Substitutions in a nanobody against a HIT domain-containing protein

The target, a HIT domain-containing protein: MPNNFTITLFSQMEHKALSPCERAPQETGFYLQPLRFDYLYNPIGMNMAEETLFERILSGEIPSHTIGSGEGWFAFLDIFPRREGHTLVIPTTPVQRMTELSEVERSNLMNGVVSVQALLSKYFDTRDFTIIVHDGPLAGQEIPHVHVHVLPRTNGDSGSTLAAMWPHSPIGEPDHDALGLLASTITKVV

The starting nanobody, numbered sequentially like the target: QVQLVESGGGLVQAGGSLRLSCAVSGRTDDIFSVGWFRQAPGKEREFVATIVVIVDKPLYADSVKGRFTISRDTAKNMVFLQMNSLKIEDTALYYCAVLANLNLAMVRDPEDYDYWGQGTQVTVSS

Predicted structure:
Amino acid sequence: MPNNFTITLFSQMEHKALSPCERAPQETGFYLQPLRFDYLYNPIGMNMAEETLFERILSGEIPSHTIGSGEGWFAFLDIFPRREGHTLVIPTTPVQRMTELSEVERSNLMNGVVSVQALLSKYFDTRDFTIIVHDGPLAGQEIPHVHVHVLPRTNGDSGSTLAAMWPHSPIGEPDHDALGLLASTITKVV
Amino acid sequence: QVQLVESGGGLVQAGGSLRLSCAVSGRTDDIFSVGWFRQAPGKEREFVATIVVIVDKPLYADSVKGRFTISRDTAKNMVFLQMNSLKIEDTALYYCAVLANLNLAMVRDPEDYDYWGQGTQVTVSS
């Protein structure tokens, strides 16, 4: 288990242990989400002795709304999406910074990004994406594991300002029903 | 489709060892994990061990940690469960299972596994 900062964060989100401790499809574990837990990232962002949330997702110990996986990469929907379809693409190597990845690992990660773009392009009927890496805690990295944000852009979605590139997440609890439907629809290819 | 065939079950005395094998065939490129579950008479199917393919990481139930080891032979599409220091309470029908649809799935939960073998009986006698 994480240190007491993580326990404090779990207590805040453990209002009802909101389905997190209940078995899937009980969905109890899904209320332990990183964007509502910025206190967790501040105190333990440099604690390399503990598994990160993303390592637990990679091992299947924490479920995800999975979009795809391949050699060296894994992709899933952000549960506090900045835009509909907001996808995280992560390397399977659990390192905090882009510079800690080998050339091959960086290439594999980018192959994952392109694969995700292809899936999102079909569903959202767009070729335009905002792609962002917050590389390190001062840059806004909340989980110390490299992750690439892929946000599909569509007509009428508020233009090309910096605020439009990284809009506010929805307020409140994650909508796991909507996220699950979206993930299943995006990944079902005939 | 994925097909699973378990083998290696049998009768063994407490303290003994047994090695279960699972041959995995069919469409294997989308497998996330291959796991072992067991069901004793009158009980629910319970998690024993799984190996998560993308990170080559084994996970174990607390009751078997240190005694059981899961491993893969990727070239032969085989998954093994080495069971040491067997106890009478390990007596069960052991199932191999594959998790392929990872959306909202948890590798420790039998209800999230998509494909199942027929099972192989392990009986531990005193």
């Amino acid at each position: 288990m994480p240190n007491n900062f993580t326990i404090t964060l779990f207590s805040q989100m453990e209002h009802k242990a909101l389905s997190p401790c209940e078995r899937a499809p009980q969905e109890t574990g899904f209320y332990l989400q990183p964007l509502r837990f910025d206190y967790l990232y501040n105190p333990i962002g440099m604690n390399m002795a503990e598994e990160t949330l993303f390592e637990r997702i990679l091992s299947g110990e924490i479920p995800s709304h999975t979009i795809g996986s391949g050699e060296g990469w894994f992709a899933f929907l952000d549960i506090f999406p900045r835009r509909e379809g907001h996808t995280l693409v992560i390397p399977t190597t659990p390192v905090q910074r882009m510079t800690e990845l080998s050339e091959v690992e960086r290439s594999n990660l980018m192959n994952g990004v392109v694969s995700v773009q292809a899936l999102l392009s079909k569903y959202f009927d767009t070729r335009d994406f905002t792609i962002i890496v917050h590389d390190g805690p001062l840059a806004g990295q909340e989980i110390p594991h490299v992750h690439v944000h892929v946000l599909p852009r569509t007509n009428g979605d508020s233009g090309s300002t910096l605020a439009a590139m990284w809009p506010h997440s929805p307020i409140g609890e994650p909508d796991h029903d909507a996220l699950g439907l979206l993930a299943s629809t995006i990944t079902k290819v005939v | 489709q994925v097909q699973l065939v378990e083998s290696g079950g049998g009768l063994v005395q407490a303290g003994g060892s047994l090695r279960l094998s699972c041959a995995v065939s069919g469409r294997t490129d989308d497998i996330f994990s291959v796991g072992w579950f067991r069901q004793a008479p009158g009980k629910e199917r319970e998690f024993v061990a799984t190996i998560v393919v993308i990170v080559d990481k084994p996970l174990y139930a607390d009751s078997v940690k240190g005694r059981f080891t899961i491993s893969r032979d990727t070239a032969k599409n085989m998954v093994f469960l080495q069971m040491n220091s067997l106890k009478i309470e390990d007596t069960a029908l052991y199932y191999c299972a594959v998790l392929a649809n990872l959306n909202l799935a948890m590798v420790r939960d039998p209800e999230d596994y998509d494909y199942w073998g027929q099972g192989t009986q392990v009986t531990v006698s005193s």

All structures and outcomes described here are predictions from a structural model and have not been verified by experiment.

The first step is N101Y, in the binder's CDR3, where the asparagine has no stable contact with the target. The substitution is predicted to be beneficial and joins the template, the best design so far. Y101 only grazes target T187, and the binder shifts on the target. So light a contact hardly explains the gain, which may owe more to the new placement.

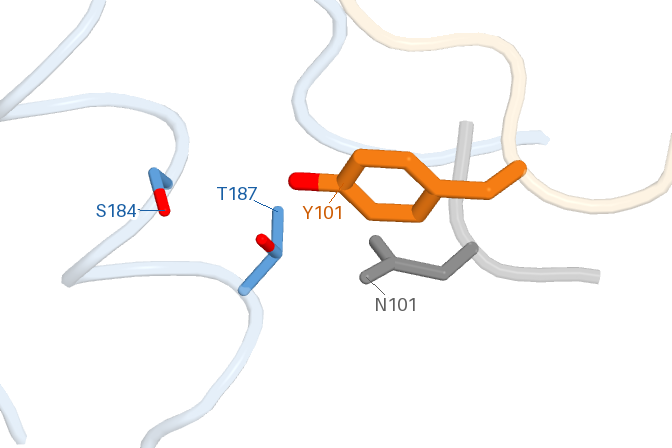
N101Y near target S184 and T187, with the old side chain gray, the new one orange and target residues blue. Only one of the repeated predictions is pictured each time, with dashes for its possible hydrogen bonds; the text goes by what most predictions agree on, which may be fewer bonds.

Next comes I54L in CDR2, where the isoleucine rests against target T92. This variant outperforms the template in silico and replaces it. L54 keeps T92 and also reaches target F74, while the neighboring binder residue V55 gains contact with T92. Leucine branches farther from the backbone than isoleucine, which probably brings its methyl groups to the aromatic ring without adding bulk.

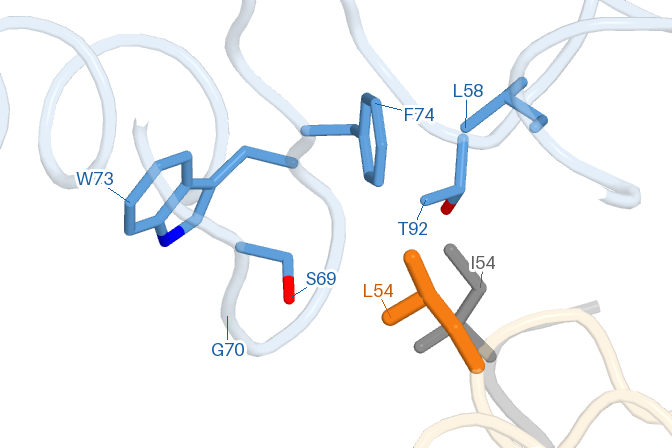
I54L with target L58, F74 and T92.

L54K puts a lysine in place of the leucine lying against target F74 and T92. The calculation strongly disfavors it, so L54 stays. The model cannot place this variant reliably, leaving no new contacts to read. A charged amine is likely costly to bury beside a phenylalanine.

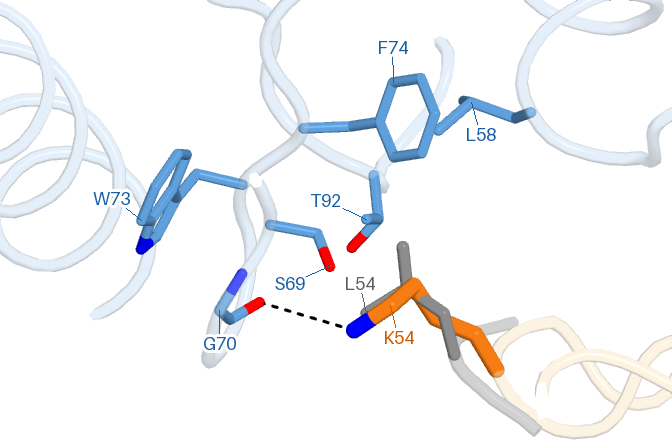
L54K with target L58, F74 and T92.

In CDR1, F32L replaces a ring that covers target S59 and G60. It scores far below the template and is dropped. No dependable binding geometry emerges. Glycine leaves the target's backbone exposed, and a broad, flat ring may cover that surface in a way the smaller leucine cannot.

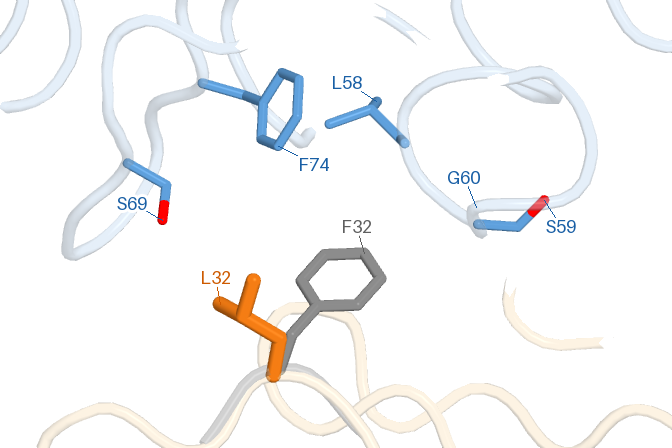
F32L laid onto the earlier design's pose, with target S59, G60 and F74.

L54Y returns to the binder leucine that contacts target F74 and T92. The change is predicted to be highly deleterious, and the template keeps its leucine. The variant's position on the target is uncertain. Although tyrosine could in principle stack with F74, its rigid ring and hydroxyl may fit poorly in a space that suits a compact aliphatic group.

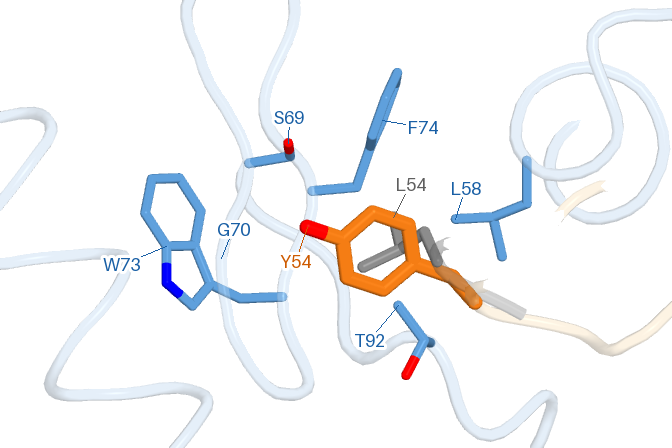
L54Y with target S69, F74 and T92.

The following step, K57Y, changes a CDR2 lysine that forms a salt bridge with target E51. This design underperforms badly in silico and is set aside. The model finds no convincing way to dock it. Tyrosine cannot balance the glutamate's charge, so the lost ion pair is a plausible cause, though the ring's bulk could contribute.

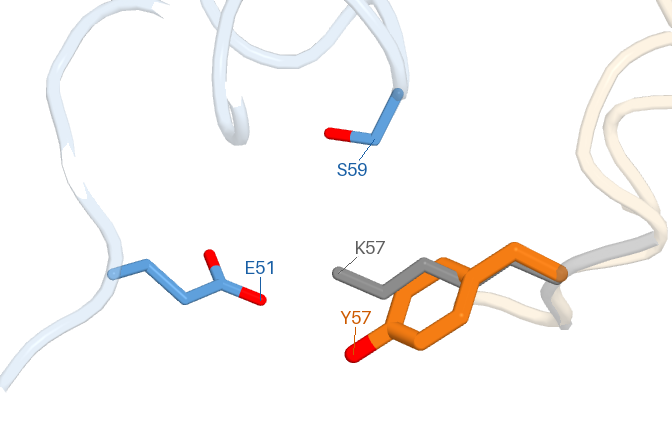
K57Y laid onto the earlier design's pose, with target E51 and S59.

V55I adds a carbon to the CDR2 valine that touches target T92. The calculation favors it, and it enters the template. I55 retains T92 and extends to L58 and S59 in a target helix, while in CDR3, L104 gains a backbone hydrogen bond to target R36. The longer side chain probably fills the nonpolar space beside L58 more completely.

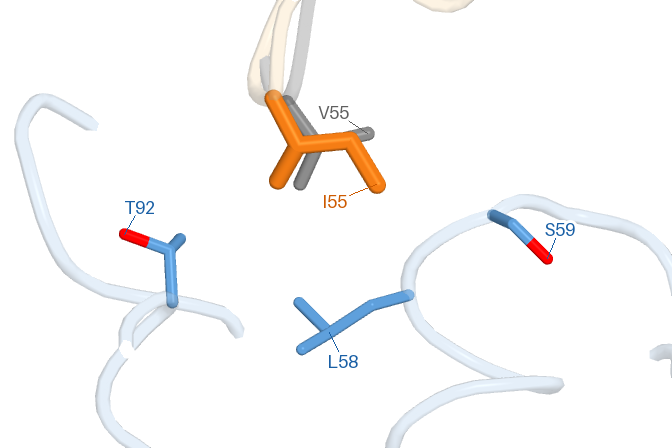
V55I with target L58, S59 and T92.

With M106R, a CDR3 methionine lying against target R36 and P63 becomes arginine. The substitution is predicted to be neutral and is not kept. R106 holds on to P63 but leaves R36, perhaps because like charges repel. The binder shifts, with its L102 losing target T66 and its L104 losing target F37 and the hydrogen bond to R36. These losses do not explain why the outcome is about even.

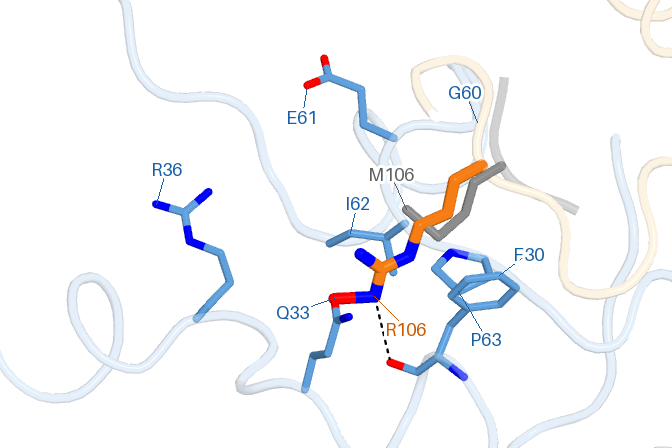
M106R with target R36, I62 and P63.

L54W tries tryptophan where the binder's leucine meets target F74 and T92. It scores far below the template, and L54 remains. W54 keeps both partners, adds target L58 and S69, and hydrogen bonds to the L58 backbone, but binder I55 loses T92. The large ring may crowd its neighbor out of place. Taken with lysine and tyrosine, this suggests that fit at position 54 matters more than added contacts.

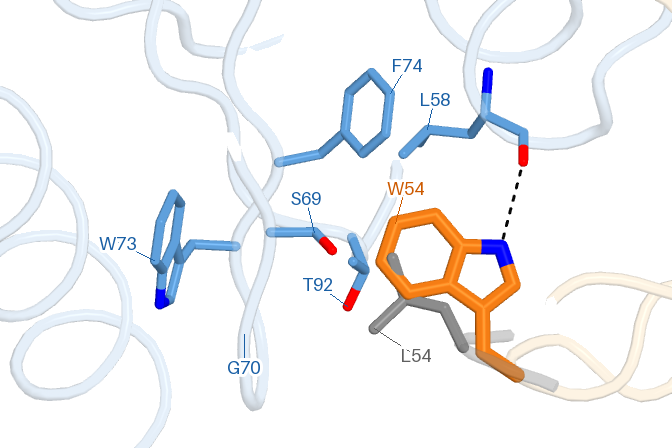
L54W with target L58, S69, F74 and T92.

I55S shortens the binder side chain that spans target L58, S59 and T92. It is predicted to be very harmful and is discarded. The modelled complex is too uncertain to interpret. Serine is small and polar, and presumably leaves bare the surface that valine partly covers and isoleucine covers better.

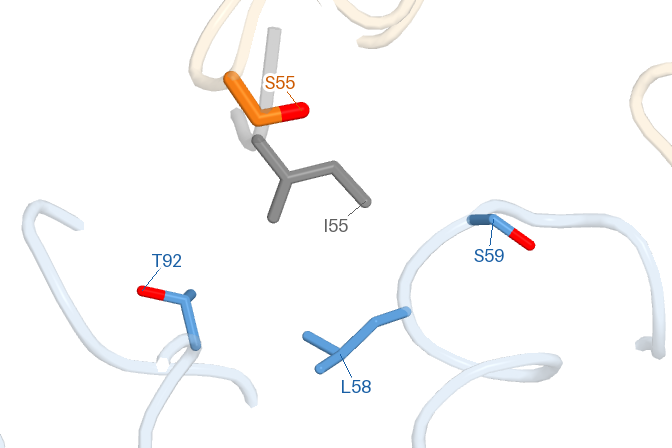
I55S laid onto the earlier design's pose, with target L58, S59 and T92.

In CDR3, L102G removes a side chain that sits against target T66 and F74. The variant falls far short of the template in silico, so the leucine is retained. No reliable placement is found. Glycine gives up the hydrophobic contact with F74 and may also loosen the loop, and this step cannot separate the two effects.

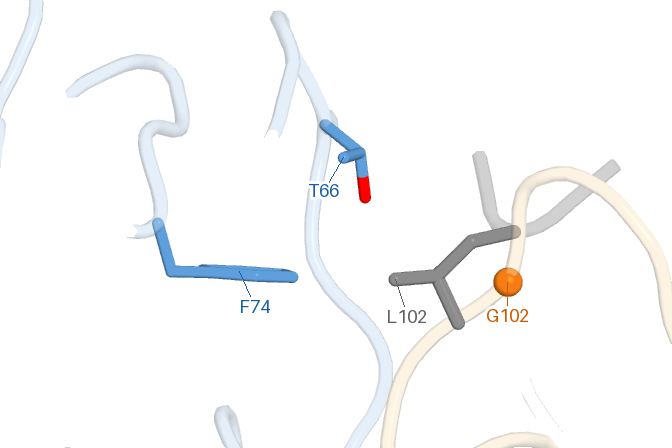
L102G laid onto the earlier design's pose, with target T66 and F74.

R108H exchanges the CDR3 arginine that forms a salt bridge with target E61. The calculation finds it essentially harmless, but with no gain R108 stays. H108 rests against E61 without the ion pair. Binder D109 also loses its salt bridge to target R36, and binder L104 loses its links to target R36 and F37. These interactions may contribute little overall, as often happens where water competes for charged groups.

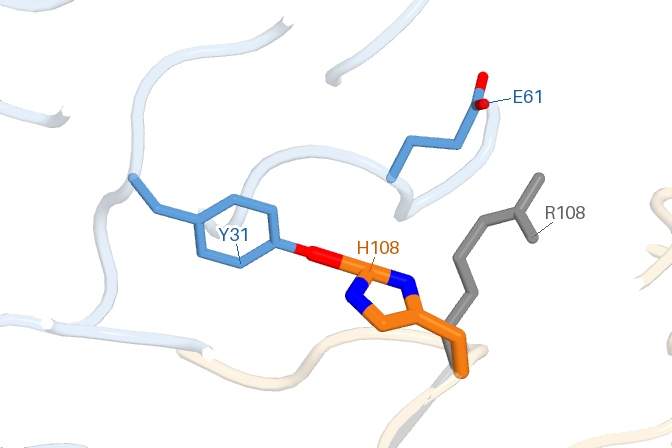
R108H with target Y31 and E61, the old binder laid onto the new pose.

I55N places an amide where the binder's isoleucine contacts target L58, S59 and T92. It is strongly disfavored by the calculation and is not carried forward. The model settles on no trustworthy arrangement. Asparagine is closer to isoleucine in size than serine is, so the two results together suggest that this site needs nonpolar character as well as volume.

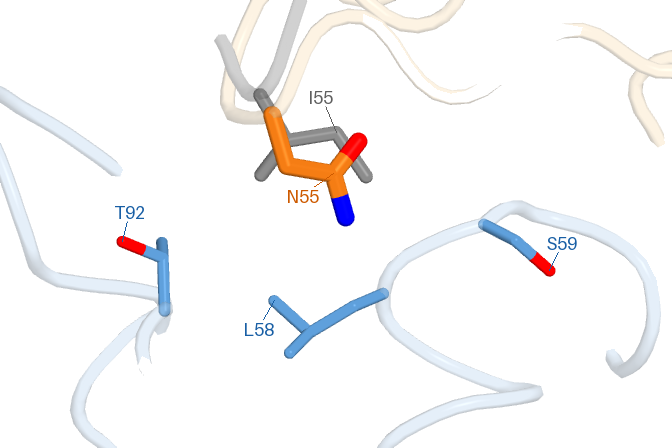
I55N with target L58, S59 and T92.

L104G removes a CDR3 side chain that touches target F37 and H65, at a residue whose backbone hydrogen bonds to target R36 and S64. This design scores above the template and takes its place. G104 loses the side-chain contacts but keeps both hydrogen bonds. Binder M106 now reaches target I62, and binder D112 forms a salt bridge with target R23. The backbone seems to be what matters here, and glycine may let the loop settle more comfortably.

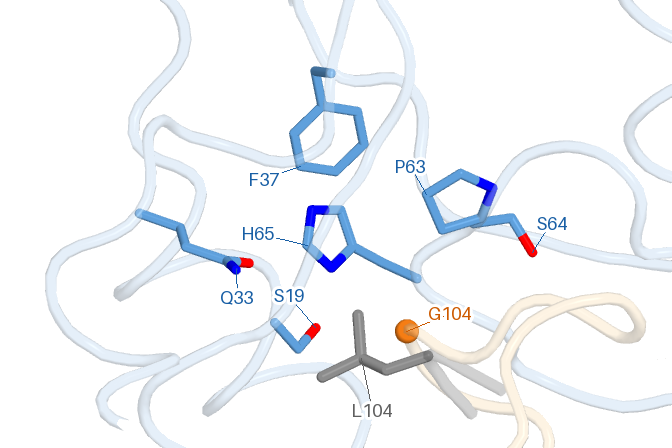
L104G with target F37, S64 and H65.

V107Y enlarges a CDR3 valine that lies against target G60 and pairs with it through a backbone hydrogen bond. The substitution is predicted to be deleterious, and V107 stays. Y107 preserves the G60 interactions and adds packing and a hydrogen bond with target E61. However, the binder shifts, its L59 losing target E61 and its M106 losing target I62. The ring probably wins its contacts at its neighbors' expense.

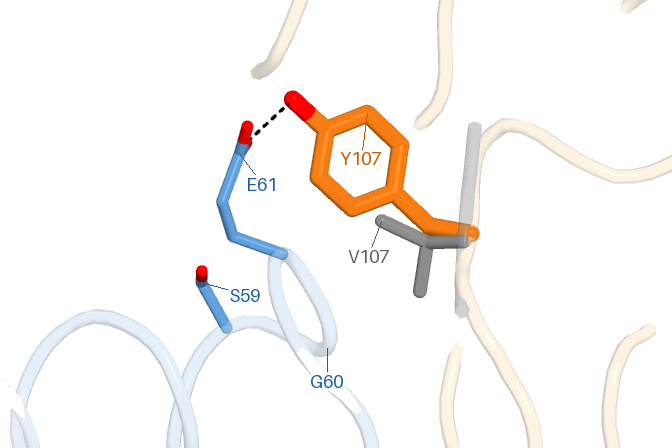
V107Y with target S59, G60 and E61.

The best design overall carries I54L, V55I, N101Y and L104G. It far outperforms the starting nanobody in silico, and its interface is modelled with confidence.

Its sequence is: QVQLVESGGGLVQAGGSLRLSCAVSGRTDDIFSVGWFRQAPGKEREFVATIVVLIDKPLYADSVKGRFTISRDTAKNMVFLQMNSLKIEDTALYYCAVLAYLNGAMVRDPEDYDYWGQGTQVTVSS

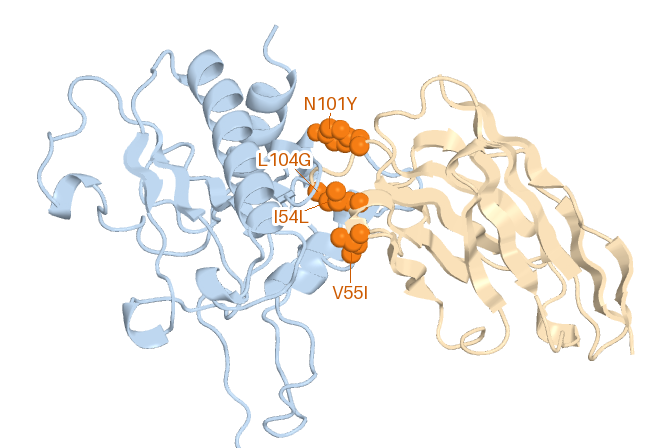
The final complex, with the target pale blue, the binder pale orange and side chains that differ from the start as orange spheres.

Against this target, the predictions favor close-fitting hydrophobic side chains on the surface formed by L58, S59, G60, F74 and T92. On the binder, that means an aromatic ring at 32, leucine at 54 and 102, and isoleucine at 55. They disfavor lysine or large rings at 54, small polar residues at 55, and trimming F32 to leucine or L102 to glycine.

Along the target loop from G60 to T66, the predictions favor backbone pairing through binder residues 104 and 107, with glycine preferred to leucine at 104 and valine to tyrosine at 107. Tyrosine is favored over asparagine at binder position 101, and in the final model it hydrogen bonds to target E22.

Among the charges, binder K57 opposite target E51 appears worth keeping, whereas binder positions 106 and 108 tolerate the substitutions tried. Binder D109 pairs with target R36, and binder D112 with both R23 and R36, though neither aspartate is tested directly. Throughout, the predictions favor side chains that fill the available space without displacing their neighbors.